The target is a DUF3969 family protein from Pseudomonas.

Target sequence: MKMICVPLTLEAMRLLDINDCPDSLLETIHLTDEDYKKLLISGAVETINNTLGKIIDDYEDESINTNEDLIKALAIFKDHLTPENSSIMKKLIHLNTIAIKNHTGLFFFF

Starting nanobody (VHH), numbered sequentially along the chain: QVQLQESGGGLVQPGGSLRLSCAASGSISNVFLVGWYRQTPGNQRELVATILSDGGTYYADSLKGRFTISRENAENTVYLQMNSLKPEDTAIYYCKYLLDTGDGDYDDYWGQGTQVTVSS

All structures and outcomes described here are computed predictions, and none has been measured.

## Candidate 1: G104W

The substitution G104W, in CDR3, is predicted to improve binding over the starting design. Glycine only grazes the target's K90 and I93, whereas tryptophan lies against K90, K91 and H94 and forms a hydrogen bond with H94. A broad indole ring can cover the hydrocarbon stems of lysines, so the gain probably comes from using helix surface that glycine leaves exposed. This design becomes the incumbent, the best so far and the basis for further substitutions.

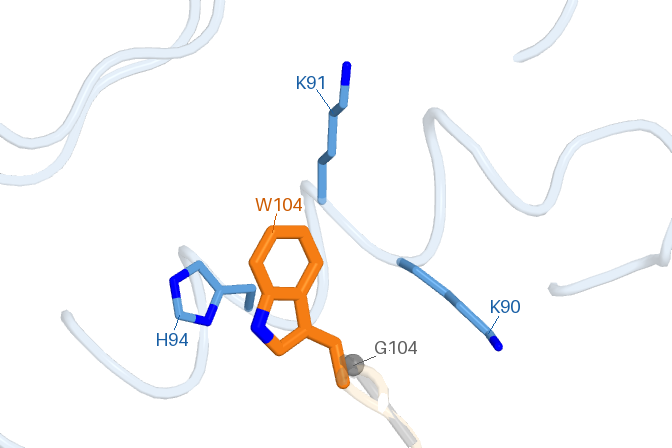
G104W with target residues K90, K91 and H94, showing the old side chain in gray, the new one in orange and the target's residues in blue. Only one of the repeated predictions is pictured each time, with dashes for its possible hydrogen bonds; some don't hold up in repeat predictions, and the text doesn't count them.

## Candidate 2: F32N

For F32N, in CDR1, the predicted effect is negative. Phenylalanine rests on the target's T97 and I100, but asparagine hardly reaches T97. In CDR3, Y106 gains packing and a hydrogen bond with target H94 while losing its packing on K78, and W104 comes away from target K90. A small polar amide seems a poor match for the largely nonpolar patch opposite position 32. The incumbent stays.

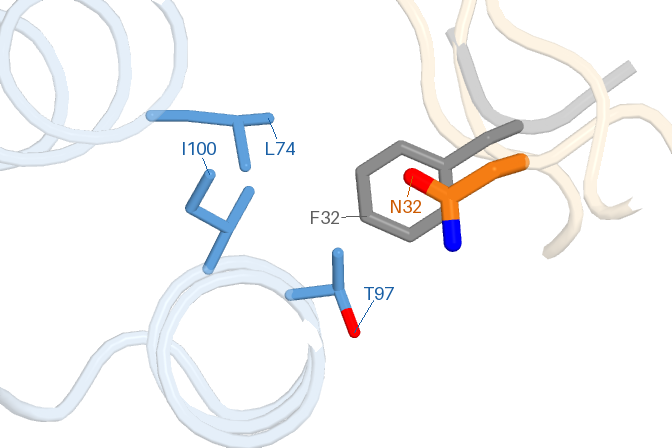
F32N beside target residues L74, T97 and I100.

## Candidate 3: L52A/Y106R

The calculation strongly disfavors L52A/Y106R, and the pair is dropped. In the incumbent, L52 of CDR2 contacts target I100, while Y106 of CDR3 sits against target K78, I93 and T97 and makes a backbone hydrogen bond to K78. The variant has no reliably predicted position on the target, so its contacts cannot be read. Alanine removes hydrophobic surface, and arginine would bring positive charge near a lysine; either or both could be responsible.

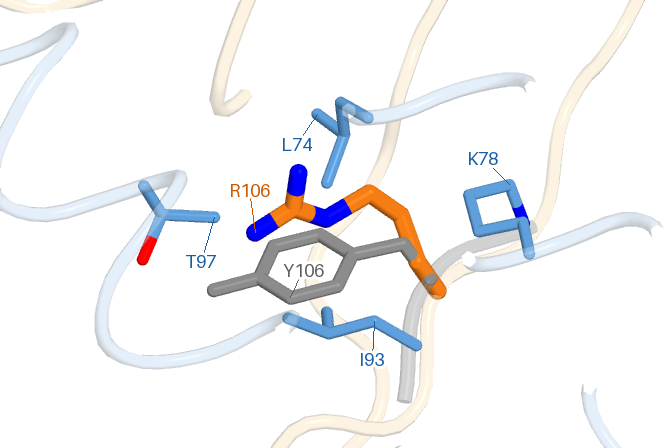
Y106R laid onto the incumbent's pose, with target residues L74, K78, I93 and T97.

## Candidate 4: F32N/D103G

Combining substitutions in CDR1 and CDR3, F32N/D103G is inferior to the incumbent by the score. Asparagine again gives up the packing on target T97 and I100, and the binder's Y106 again shifts its packing from target K78 to H94. Position 103 only brushes target K90, whether it is aspartate or glycine. The result resembles F32N alone, with no sign of rescue by D103G, and neither is kept.

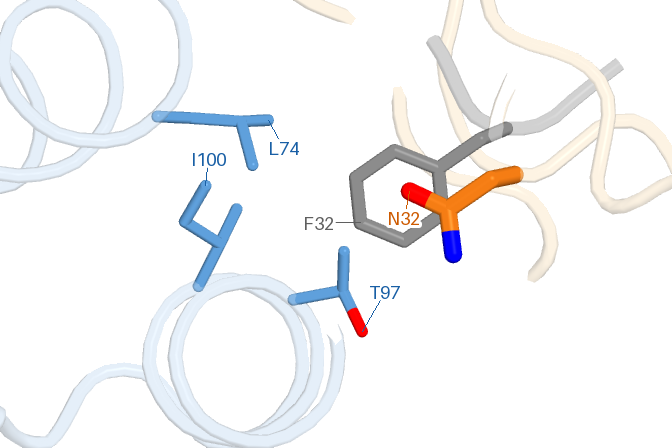
F32N in the double variant, with target residues L74, T97 and I100.

## Candidate 5: G56S

Predicted binding is essentially unchanged by G56S, in CDR2. Glycine has no consistent contact with the target, and serine just reaches H103, in a target loop. So marginal a contact apparently adds little, and the incumbent stands.

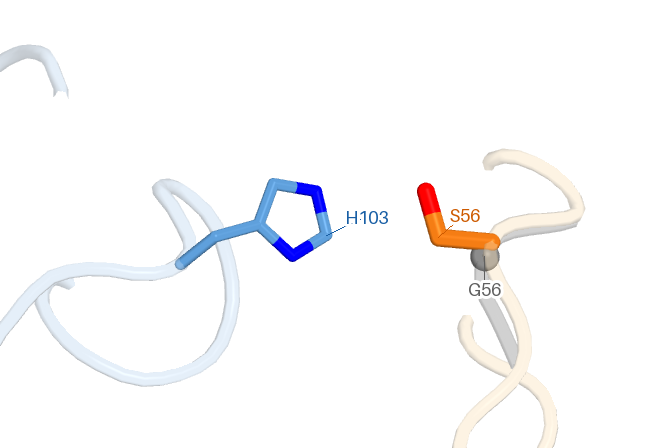
G56S near target residue H103.

## Candidate 6: L52T/Y106H

L52T/Y106H is predicted to impair binding severely. The incumbent's contacts, from L52 to target I100 and from Y106 to target K78, I93 and T97, give way to a complex too uncertain to interpret. Threonine and histidine are smaller and more polar than the residues they replace. Together with candidate 3, this suggests that at least one of these positions needs nonpolar bulk, without showing which. Both substitutions are discarded.

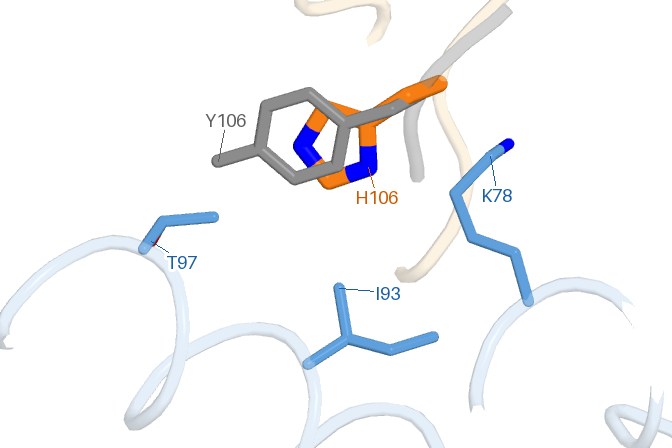
Y106H laid onto the incumbent's pose, with target residues K78, I93 and T97.

## Candidate 7: F32V

In CDR1, F32V is predicted to boost binding. Valine keeps the contact with target T97 and leans on K101 in place of I100. Hydrogen bonds also appear elsewhere, from the binder's T50, D54 and Y106 to the target's N67, H103 and H94, respectively, although W104 loses its packing on target K90 and Y106 its packing on target K78.

Asparagine is also smaller than phenylalanine, so size alone is an unlikely explanation. Valine may let the loops settle differently while still offering a nonpolar surface. The new incumbent carries F32V/G104W.

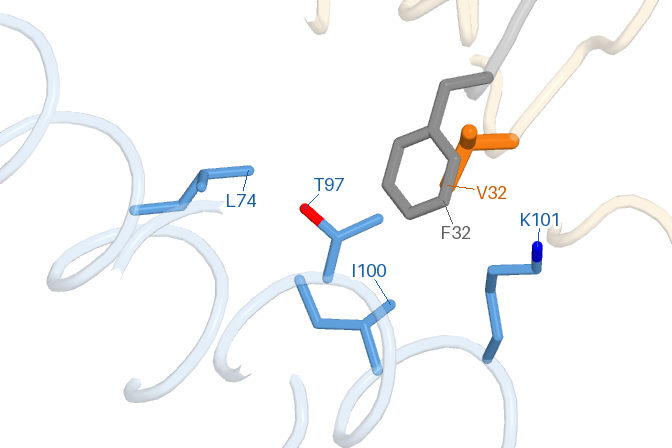
F32V among target residues L74, T97, I100 and K101.

## Candidate 8: L52I/Y58L

The CDR2 pair L52I/Y58L is about level with the incumbent by the score. Isoleucine preserves the contact with target I100. At position 58, leucine stays against target N67 and reaches E68, but forfeits tyrosine's packing and hydrogen bond with H103. The binder also loses the contact of framework L47 with target I71 and the bond from T50 to target N67. The contacts do not explain why these losses cost so little. The incumbent is retained.

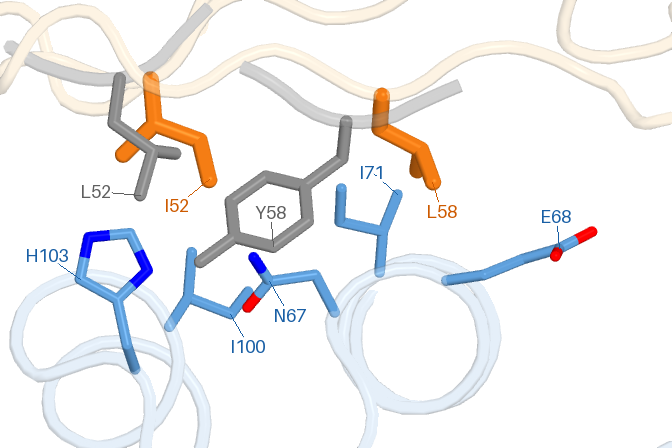
Y58L and L52I with target residues N67, E68, I71, I100 and H103.

## Candidate 9: G56S/Y58F

The predicted effect of G56S/Y58F, also in CDR2, is positive. Where glycine only skims target H103, serine now forms a hydrogen bond with it. Phenylalanine keeps the ring contacts with target N67 and H103 but lacks the hydroxyl that bonded to H103, and the bond from binder T50 to N67 disappears too.

In effect, the histidine exchanges one hydrogen-bond partner for another. G56S was neutral in an earlier background, so this comparison alone cannot credit either substitution. Both join F32V/G104W in the incumbent.

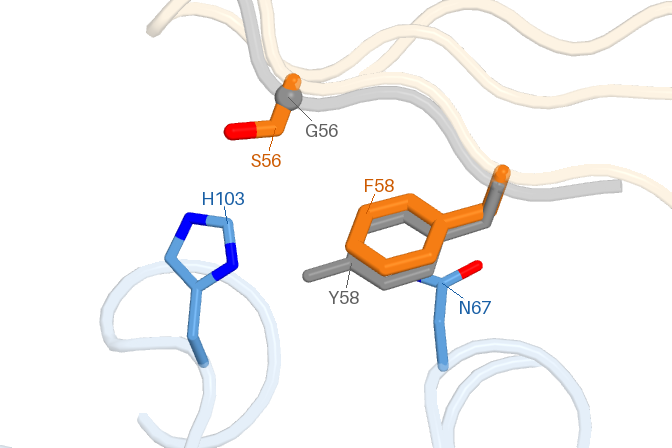
Y58F and G56S with target residues N67 and H103.

## Candidate 10: T50V/Y106F

T50V/Y106F is predicted to diminish binding greatly, and it is not carried forward. Each substitution removes a hydroxyl. In CDR2, valine contacts target I71 just as threonine does. In CDR3, phenylalanine retains the backbone bond to target K78 and the packing on I93, H94 and T97, but loses the hydrogen bond to H94. That bond is a plausible cause, yet the contacts change little for so large an effect, and T50V may contribute.

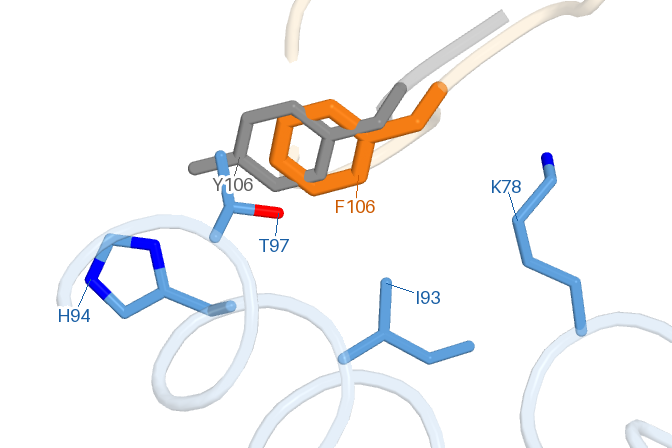
Y106F with target residues K78, I93, H94 and T97.

## Candidate 11: F58Y

The calculation is indifferent to the reversion F58Y. Both rings lie against target N67 and H103, and tyrosine adds a hydrogen bond to H103 with no evident benefit. This hints that the gain in candidate 9 owes more to position 56 than to removal of the hydroxyl. The incumbent keeps F58.

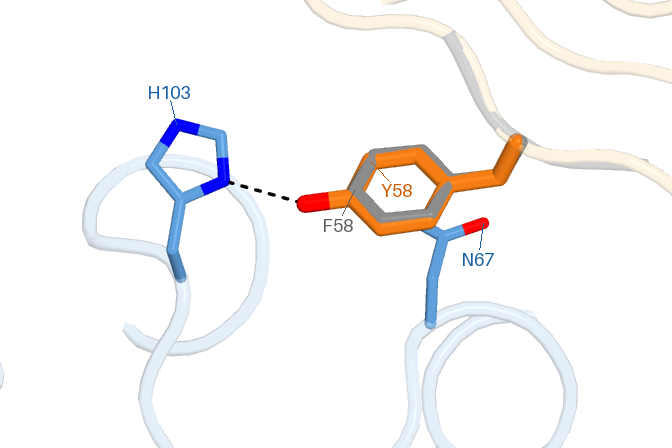
F58Y beside target residues N67 and H103.

## Candidate 12: S56Y

With S56Y, the predicted effect is neutral. Tyrosine replaces serine's hydrogen bond to target H103 with packing against the same residue, while the neighboring binder residue F58 moves from H103 to target I71. One kind of contact appears to compensate for the other, and S56 remains in the incumbent.

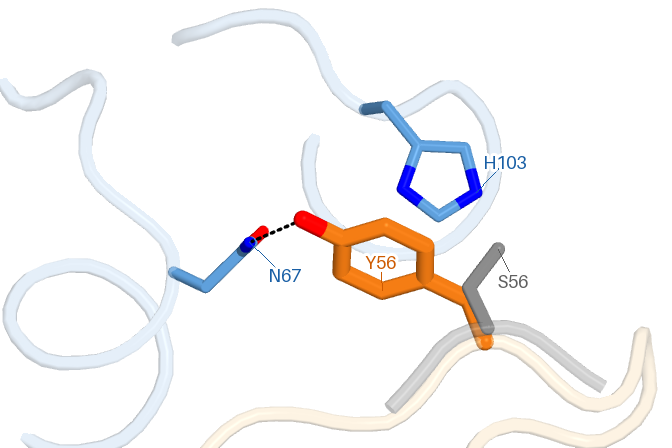
S56Y with target residues N67 and H103.

## Candidate 13: D108T

D108T, in CDR3, is disfavored by the calculation. Aspartate forms a salt bridge with target K78, whereas uncharged threonine scarcely meets it. The binder gains a contact from L33 to target I100 and a hydrogen bond from T50 to target N67, but these apparently cannot make up for the charge pair. D108 is retained.

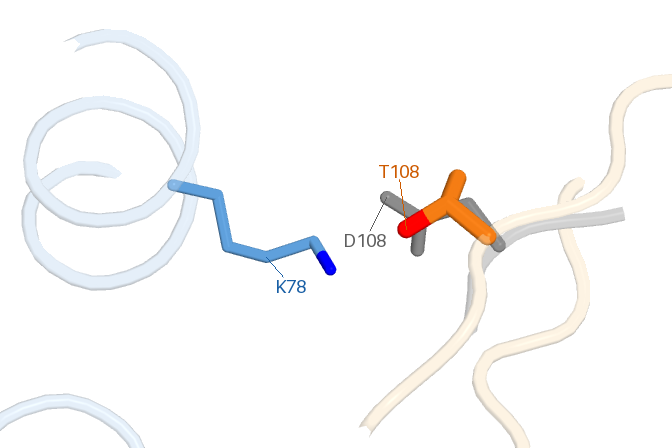
D108T opposite target residue K78.

## Candidate 14: D54S/F58Y

By the score, the CDR2 pair D54S/F58Y is inferior, leaving the incumbent in place. Aspartate hydrogen-bonds to target H103, while serine makes no lasting contact. Tyrosine at 58 stays on target N67 but turns from H103 to E68, where it packs and forms a hydrogen bond. Since F58Y alone is neutral, D54S is the likelier cause, though the two may interact.

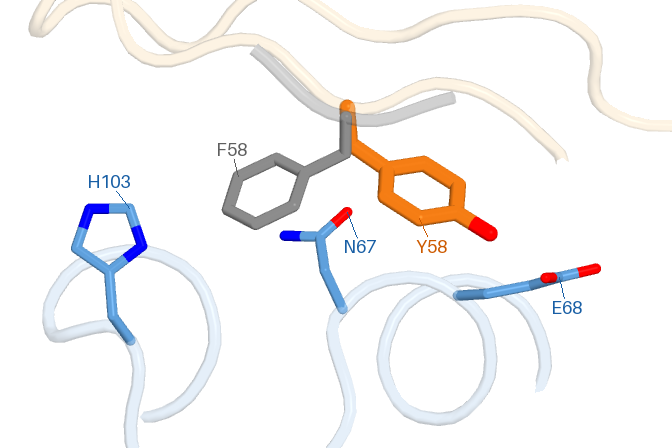
F58Y in the double variant, with target residues N67, E68 and H103.

## Candidate 15: D54N

The single substitution D54N is predicted to impair binding. Asparagine is nearly the same shape as aspartate, yet it loses the hydrogen bond to target H103 and makes only glancing contact with K101 and H103. A carboxylate is a stronger hydrogen-bond acceptor than an amide or a hydroxyl, which could account for both this result and the previous one. The incumbent keeps D54.

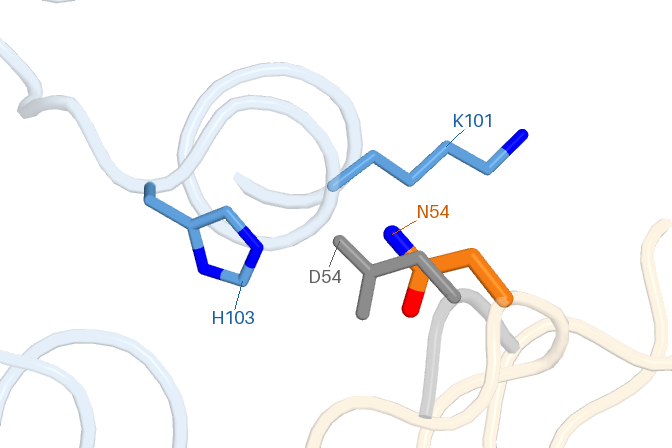
D54N near target residues K101 and H103.

## Candidate 16: L98D

For L98D, in CDR3, the predicted effect is strongly negative. Leucine makes only slight contact with target L74, and aspartate forms a new salt bridge with target K78. However, that lysine loses both its salt bridge with binder D108 and its backbone hydrogen bond with binder Y106. The binder's L33 also shifts from target I71 to I100, and its D100 pairs with target K101.

The added charge seems to compete for a lysine that already has partners, disturbing the interface around it. A new salt bridge has to be weighed against what it displaces, and this one is not kept.

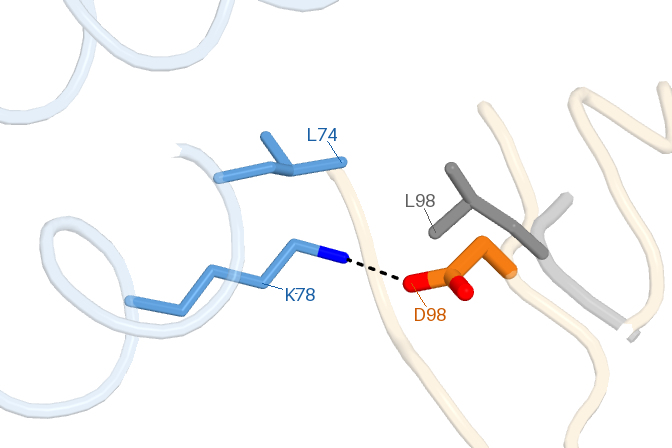
L98D with target residues L74 and K78.

## Candidate 17: L52I/S56L

L52I/S56L, in CDR2, is neither favored nor disfavored by the calculation. Position 52 moves its contact from target I100 to H103, and leucine at 56 rests against H103 instead of hydrogen-bonding to it. Binder D54 gains packing on that histidine too, and T50 regains its bond to target N67. As with S56Y, nonpolar contact seems able to stand in for serine's bond. The incumbent is unchanged.

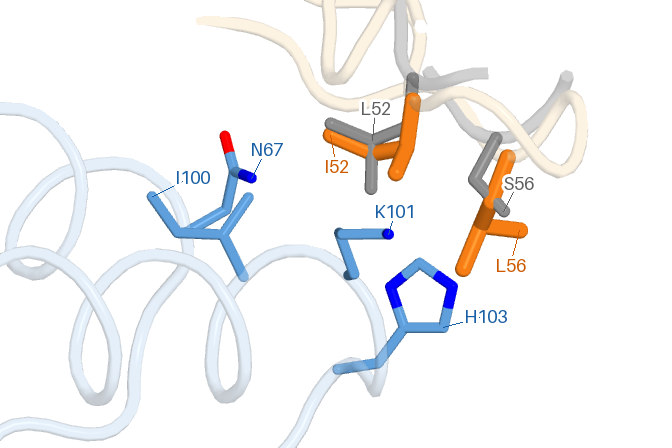
L52I and S56L with target residues N67, I100, K101 and H103.

## What the predictions favor

The best design overall is candidate 9, which carries F32V/G56S/Y58F/G104W. It is far superior to the starting design by the score, and its interface is predicted with confidence.

Final sequence: QVQLQESGGGLVQPGGSLRLSCAASGSISNVVLVGWYRQTPGNQRELVATILSDGSTFYADSLKGRFTISRENAENTVYLQMNSLKPEDTAIYYCKYLLDTGDWDYDDYWGQGTQVTVSS

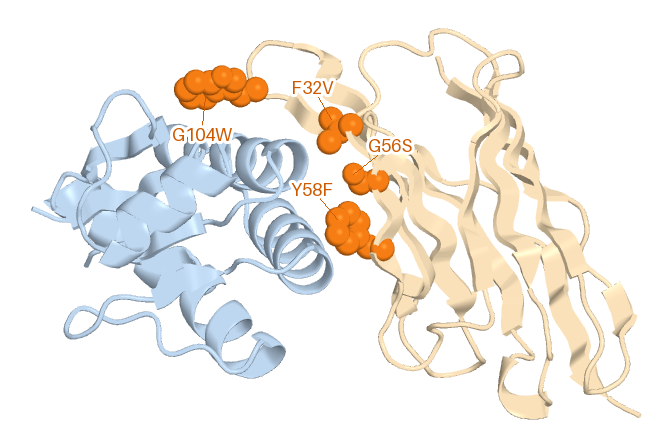
The whole final complex, with the target in pale blue, the binder in pale orange and the side chains that differ from the start as orange spheres.

The predictions favor a CDR3 that combines aromatic rings with well-placed acids. W104 covers target K91 and H94, Y106 covers I93, H94 and T97, and both hydrogen-bond to H94. The binder's D108 and D105 pair with target K78 and K90, respectively, although only D108 is tested. Every candidate that replaces Y106 fares far worse, but each also carries a second substitution.

In CDR1, compact nonpolar valine is preferred at position 32, against target T97 and K101, while the binder's L33, L47 and T50 gather around target I71. In CDR2, the calculation favors aspartate at 54 as a partner for target H103. Its neighbors appear more tolerant: leucine or isoleucine at 52, serine, tyrosine or leucine at 56, and phenylalanine, tyrosine or leucine at 58 perform similarly in the backgrounds tried.

The predictions argue against asparagine at 32, removing the charge at 54 or 108, and adding an acid at 98 that competes for target K78. They also warn against replacing Y106 together with L52 or T50, even when the substitutions look conservative.